Engineer: What surface does this minibinder cover on its target, a tetrapod Rieske domain-containing protein?

Target: MDPEISEQDEEKKKYTSVCVGREEDIRKSERMTAVVHDREVVIFYHKGEYHAMDIRCYHSGGPLHLGEIEDFNGQSCIVCPWHKYKITLATGEGLYQSINPKDPSAKPKWCSKGVKQRIHTVKVDNGNIYVTLSKEPFKCDSDYYATGEFKVIQSSS

Starting binder: GEKLRKVVKEALKVYGIDPDSPDSEIVEVRIEVEVEEDDNGRKWYDVHAYLFYKNGSVDLELFTVEDENWGLLQ

Analyst: It covers a patch of strands and loops. The binder's sheet lies across the target's H59, H83, Y85, Y96 and K113, and its third strand pairs with the backbone of target Q97. The binder's second helix meets the target loop at P101 and K102. All structures and changes in binding here are computed predictions, not measurements.

Engineer: What does T64N+L72E do?

Analyst: It is predicted to weaken binding greatly. Binder T64 lies against target Y96 at the strand pairing, and L72 against P101 and K102. Asparagine favors strands less than threonine, and glutamate is less hydrophobic than leucine. Either could matter, but the candidate has no reliable pose to inspect.

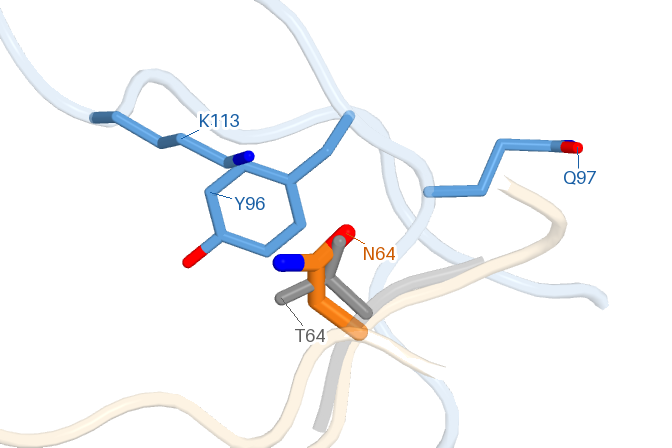
T64N near target Y96, Q97 and K113, with the old side chain gray, the new one orange and target residues blue. In every panel, a dashed line is a polar contact in that particular model; some don't hold up in repeat predictions, and the text doesn't count them.

Engineer: And H48S+L72V?

Analyst: Predicted affinity holds level. On the second strand, serine gives up histidine's contact with target H83 and Y85, including the hydrogen bond to Y85. Valine still meets P101 and K102. A new salt bridge from binder E61 to target K86 may compensate. The starting design remains the incumbent.

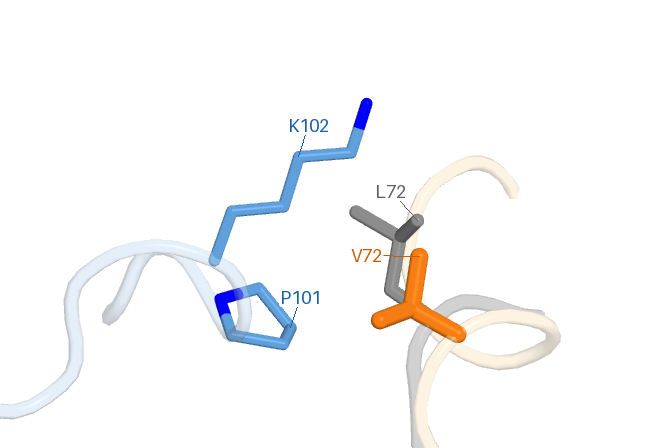
L72V beside target P101 and K102.

Engineer: What about D59S, on the third strand?

Analyst: The modelled interaction is essentially unchanged. Aspartate only grazes target H83 and K84, and serine makes no lasting contact, so there seems little to lose.

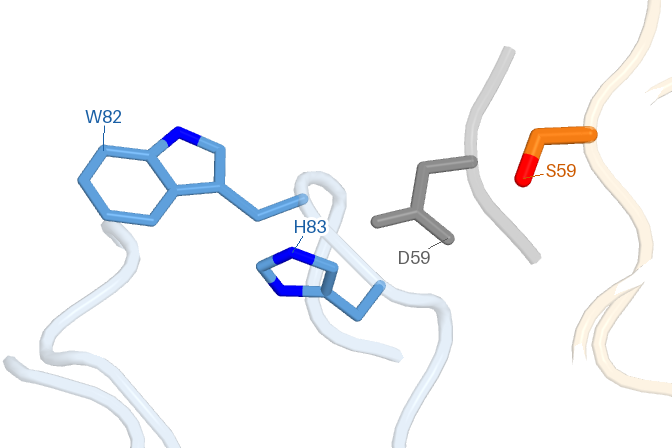
D59S near target W82 and H83.

Engineer: Further along that strand, how does F63Y+V65K fare?

Analyst: It brings a large predicted loss. Binder F63 rests against target I99, while V65 brushes I99 and P101. Adding a hydroxyl and a charge beside these nonpolar residues may be costly, though the pose is too uncertain to show how.

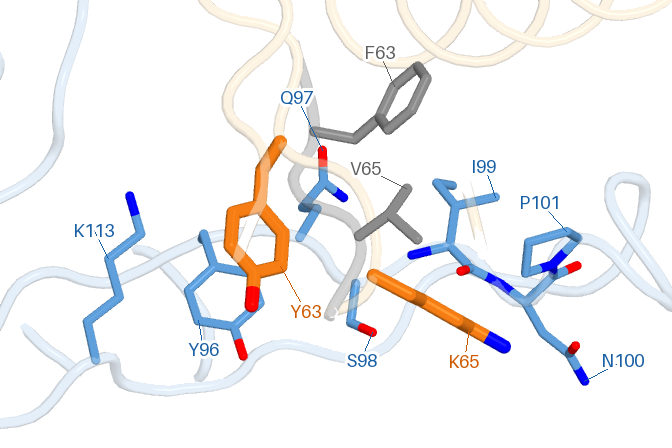
F63Y+V65K laid onto the earlier design's pose, near target Y96, Q97, I99 and P101.

Engineer: Take D46E+L62I.

Analyst: Predicted affinity falls sharply, and no dependable pose emerges. Binder D46, on the second strand, hydrogen-bonds to target Y85 and forms a salt bridge with K113. Glutamate keeps the charge but may overshoot those partners. L62 only skims Q97, yet isoleucine's different branching could also contribute.

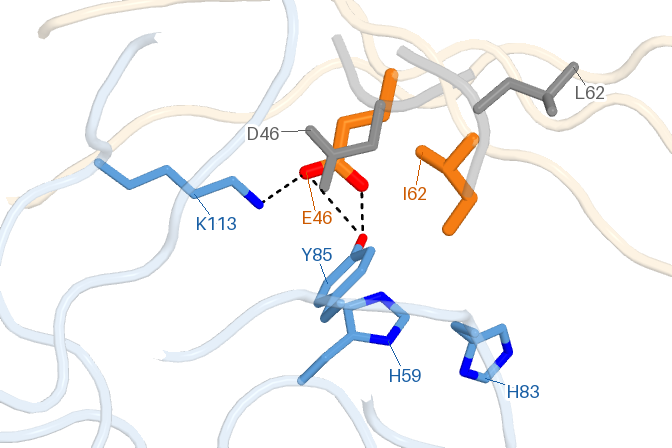
D46E+L62I near target H59, H83, Y85 and K113.

Engineer: What comes of D39R+D59P?

Analyst: No appreciable change in binding is predicted. In a binder loop, arginine trades aspartate's salt bridge with target K139 for simple contact. Proline at 59 lightly touches W82 and K84, and binder E61 again pairs with K86. The bridge to K139 looks dispensable.

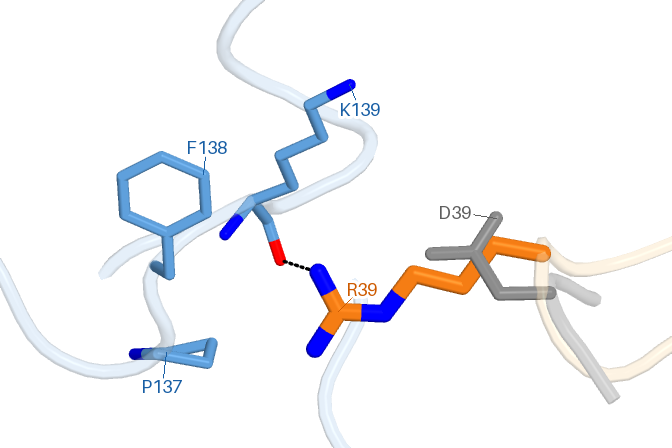
D39R beside target P137, F138 and K139.

Engineer: How about the charge reversal E34K, on the first strand?

Analyst: Expected affinity stays about the same. Lysine loses glutamate's hydrogen bond to target H59 but still lies against it, while binder E61 reaches K86 and V65 settles against I99. This position appears to accept either charge.

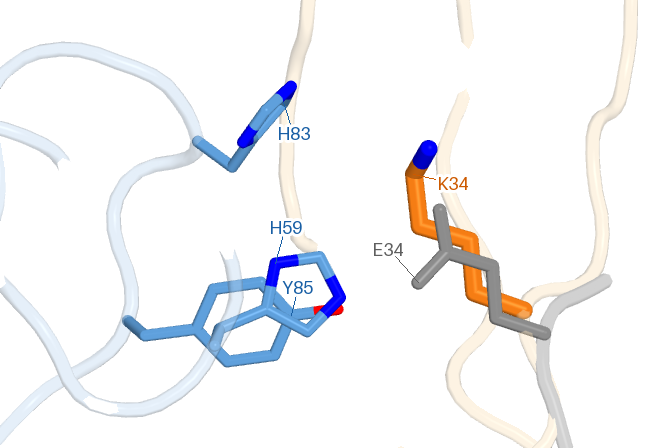
E34K near target H59, H83 and Y85.

Engineer: What happens with W44E+L72Q?

Analyst: The modelled interaction gets much weaker, with no trustworthy pose. Binder W44, on the second strand, hydrogen-bonds to target Y96 and lies against both Y96 and K113. Glutamate cannot supply that broad ring surface. Glutamine also puts a polar group where leucine met P101 and K102, so the cause may be shared.

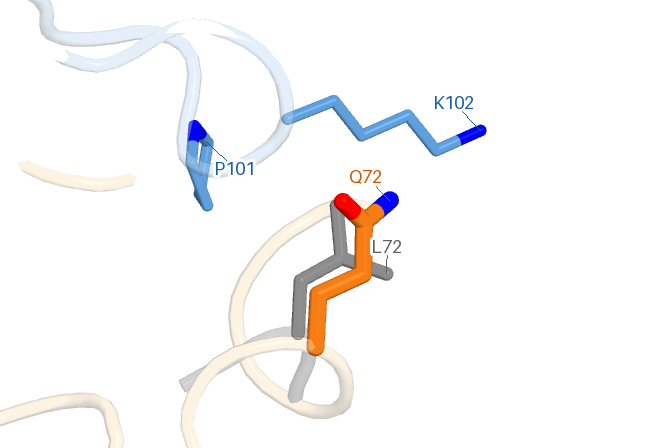
L72Q beside target P101 and K102.

Engineer: And D46S alone?

Analyst: That is expected to reduce affinity. Serine hardly reaches target Y85 and K113, losing both the hydrogen bond and the salt bridge. Binder E34 and E36 also lose close contact with H59 and K113, respectively. Aspartate's charge and reach seem to hold this part of the sheet in place.

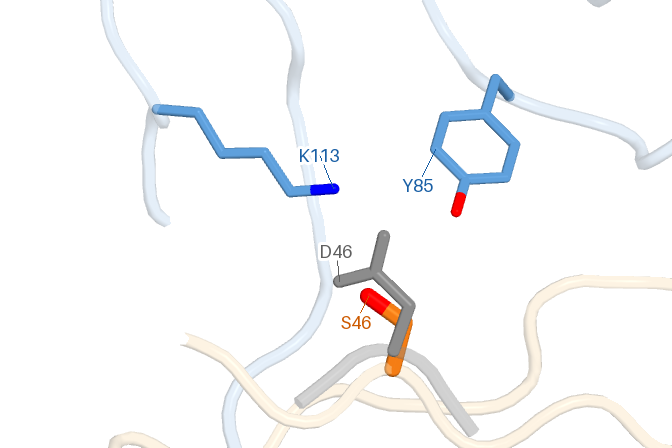
D46S beside target Y85 and K113.

Engineer: What does V14D+D46F give?

Analyst: A steep predicted loss. Phenylalanine puts a bulky ring where aspartate paired with target Y85 and K113. Binder V14 has no regular target contact, though aspartate could destabilize the first helix, where it sits. With the pose unresolved, both remain suspects.

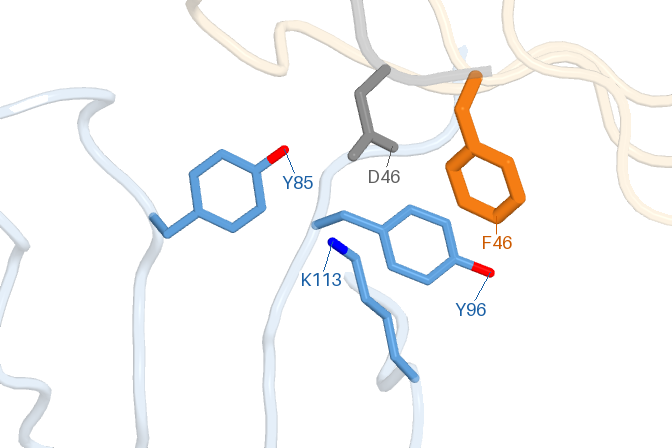
D46F near target Y85, Y96 and K113.

Engineer: How does E66S, on the third strand, compare?

Analyst: Predicted affinity falls. Glutamate lies along target Y96 and hydrogen-bonds to Y96 and S98, whereas serine holds neither, probably because it is too short. Binder E61 gains its bridge to K86, evidently without making up the difference.

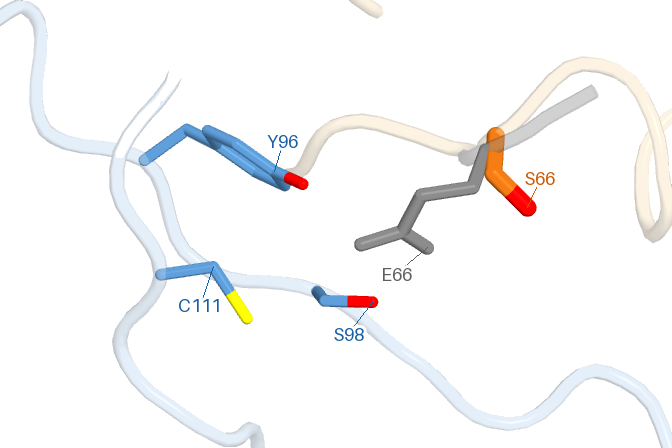
E66S near target Y96, S98 and C111.

Engineer: What about D39E+L73F?

Analyst: It is predicted to strengthen binding and becomes the incumbent. Glutamate drops the salt bridge to target K139, while phenylalanine, on the second helix, meets P101 as leucine did. An aromatic ring can sit well against proline, but the contacts do not explain the gain or assign it to either replacement.

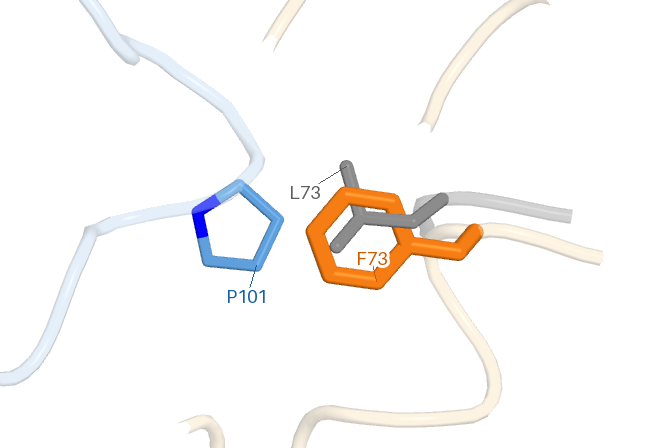
L73F beside target P101.

Engineer: On that background, what does H48F do?

Analyst: Predicted affinity rises substantially, and this candidate is carried forward. Phenylalanine keeps histidine's contact with target H83 and Y85 without the hydrogen bond. A larger, less polar ring probably suits these aromatic neighbors.

The interface also shifts. On the binder's first helix, V14 now meets target K107 and P108, and Y15 meets P108, while binder D59 and E61 lose contacts at H83 and Y85. That rearrangement may supply part of the gain.

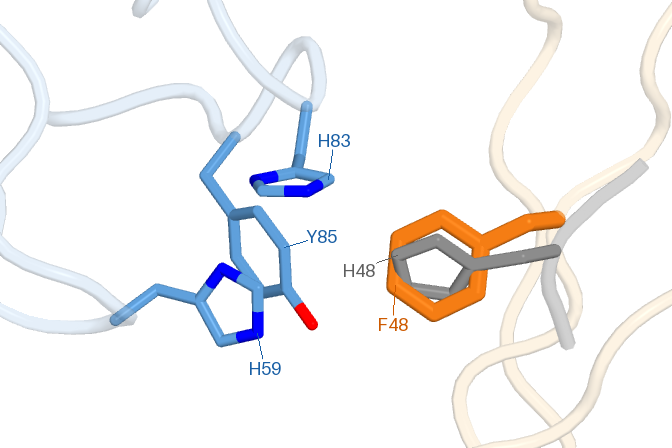
H48F near target H59, H83 and Y85.

Engineer: How does V7L+E66D fare?

Analyst: It is expected to reduce affinity markedly. Binder V7, on the first helix, nestles among target I99, P101 and P104, where leucine may be too large. Aspartate shortens the side chain that reaches Y96 and S98. No credible pose is available to separate these explanations.

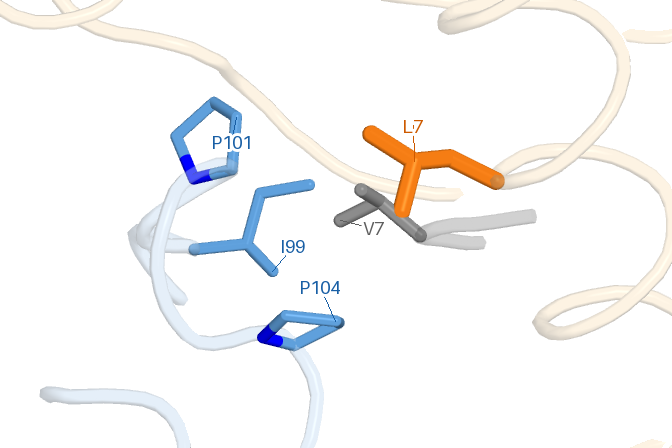
V7L near target I99, P101 and P104.

Engineer: And A11V+F73L?

Analyst: The modelled interaction gets stronger, making this the incumbent. On the first helix, alanine only grazes target I99, P104 and P108, whereas valine sits firmly against I99 and P108. The restored L73 still meets P101. Binder V14 trades P108 for S105, and V7 and Y15 lose some contact with I99 and Q97, respectively. Valine filling a nonpolar gap is a plausible explanation, but neither replacement is isolated.

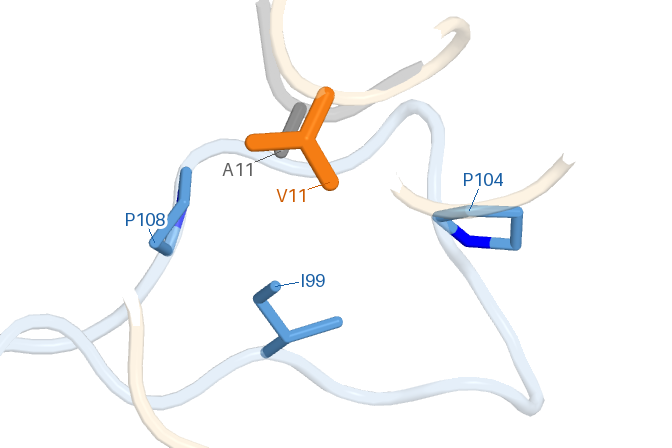
A11V near target I99, P104 and P108.

Engineer: What is the effect of Y15N+F48Y?

Analyst: Predicted binding hardly moves, so the incumbent stays. Asparagine loses tyrosine's hydrogen bond to target Q97 and its contact with P108. At 48, tyrosine keeps a ring against H83 and Y85 and adds hydrogen bonds to H59 and Y85. The effects could cancel, or both could be small.

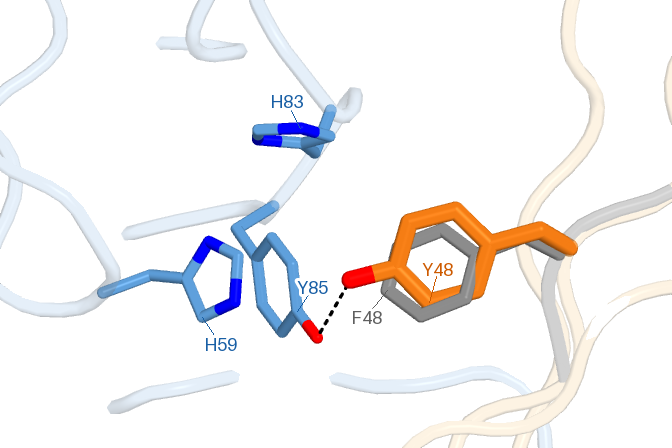
F48Y near target H59, H83 and Y85.

Engineer: What if E10Q+E36Q removes negative charge?

Analyst: It is neutral for predicted affinity. Glutamine at 10 meets target P104 just as glutamate did. On the first strand, Q36 exchanges salt bridges with K113 and K116 for hydrogen bonds to Y85 and K113. It also removes a negative charge near target D141, which may offset the lost attraction.

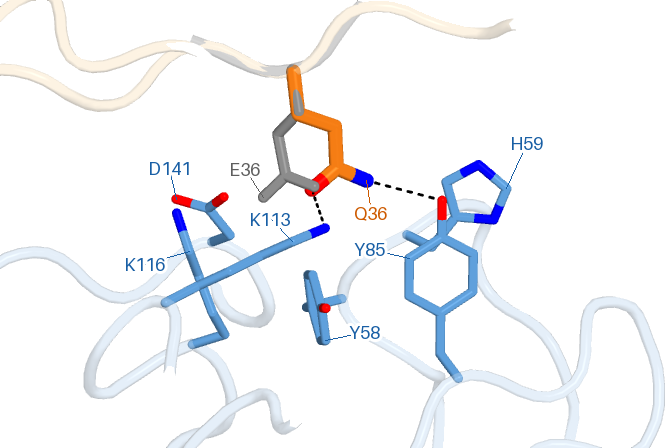
E36Q near target H59, Y85, K113, K116 and D141.

Engineer: What does W44A do by itself?

Analyst: It is predicted to weaken binding severely. Alanine loses tryptophan's hydrogen bond to target Y96 and its contact with Y96 and K113. The first helix also loses contacts with K107 and P108, and binder E36 loses its bridge to K116. New hydrogen bonds to Y85 and S98 do not compensate, suggesting that the large ring anchors the interface.

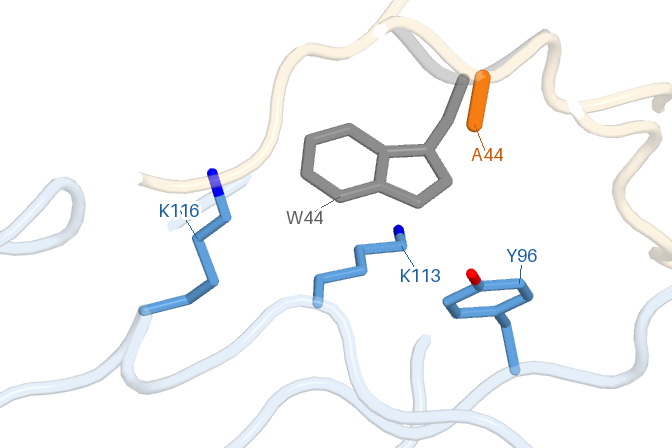
W44A near target Y96, K113 and K116.

Engineer: And V65Q+E66D?

Analyst: Expected affinity drops a long way. Glutamine lies against target I99 and hydrogen-bonds to its backbone, more than valine did. But aspartate scarcely reaches Y96, losing glutamate's hydrogen bond, and binder V11, V14 and F63 lose contacts too. The shorter side chain is a likely cause, given E66S, although Q65 may contribute.

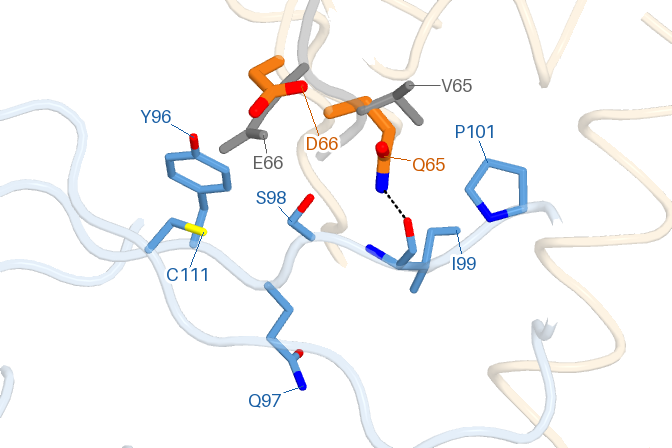
V65Q+E66D near target Y96, Q97, S98, I99 and P101.

Engineer: Which design comes out best overall?

Analyst: The one carrying A11V+D39E+H48F, with position 73 back to leucine. It shows a large predicted gain over the start and a confidently modelled interface.

Final binder: GEKLRKVVKEVLKVYGIDPDSPDSEIVEVRIEVEVEEDENGRKWYDVFAYLFYKNGSVDLELFTVEDENWGLLQ

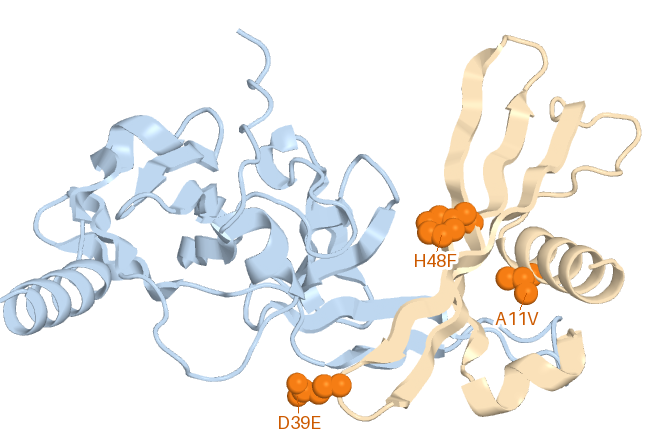
The whole final complex, with the target pale blue, the binder pale orange and side chains that differ from the start as orange spheres.

Engineer: What does this target want from a binder?

Analyst: The predictions favor a sheet with well-matched side chains. Binder W44 supplies a large ring against target Y96 and K113, D46 a short acid for Y85 and K113, and E66 a longer acid that reaches Y96. Position 48 favors phenylalanine against H83 and Y85, and tyrosine may also serve. Single replacements give the clearest evidence at these positions.

Less certainly, the predictions favor keeping T64 where the binder pairs with the backbone of target Q97 and I99, and nonpolar side chains such as binder V11, F63, L72 and L73 along the target's stretch from I99 to P108. Binder positions 10, 34, 36, 39 and 59 appear tolerant of changes in charge.

They argue against shrinking W44, changing D46 or shortening E66. Polar replacements at 63, 64, 65 and 72, and a larger residue at 7, also warrant caution, though those appear only in combinations.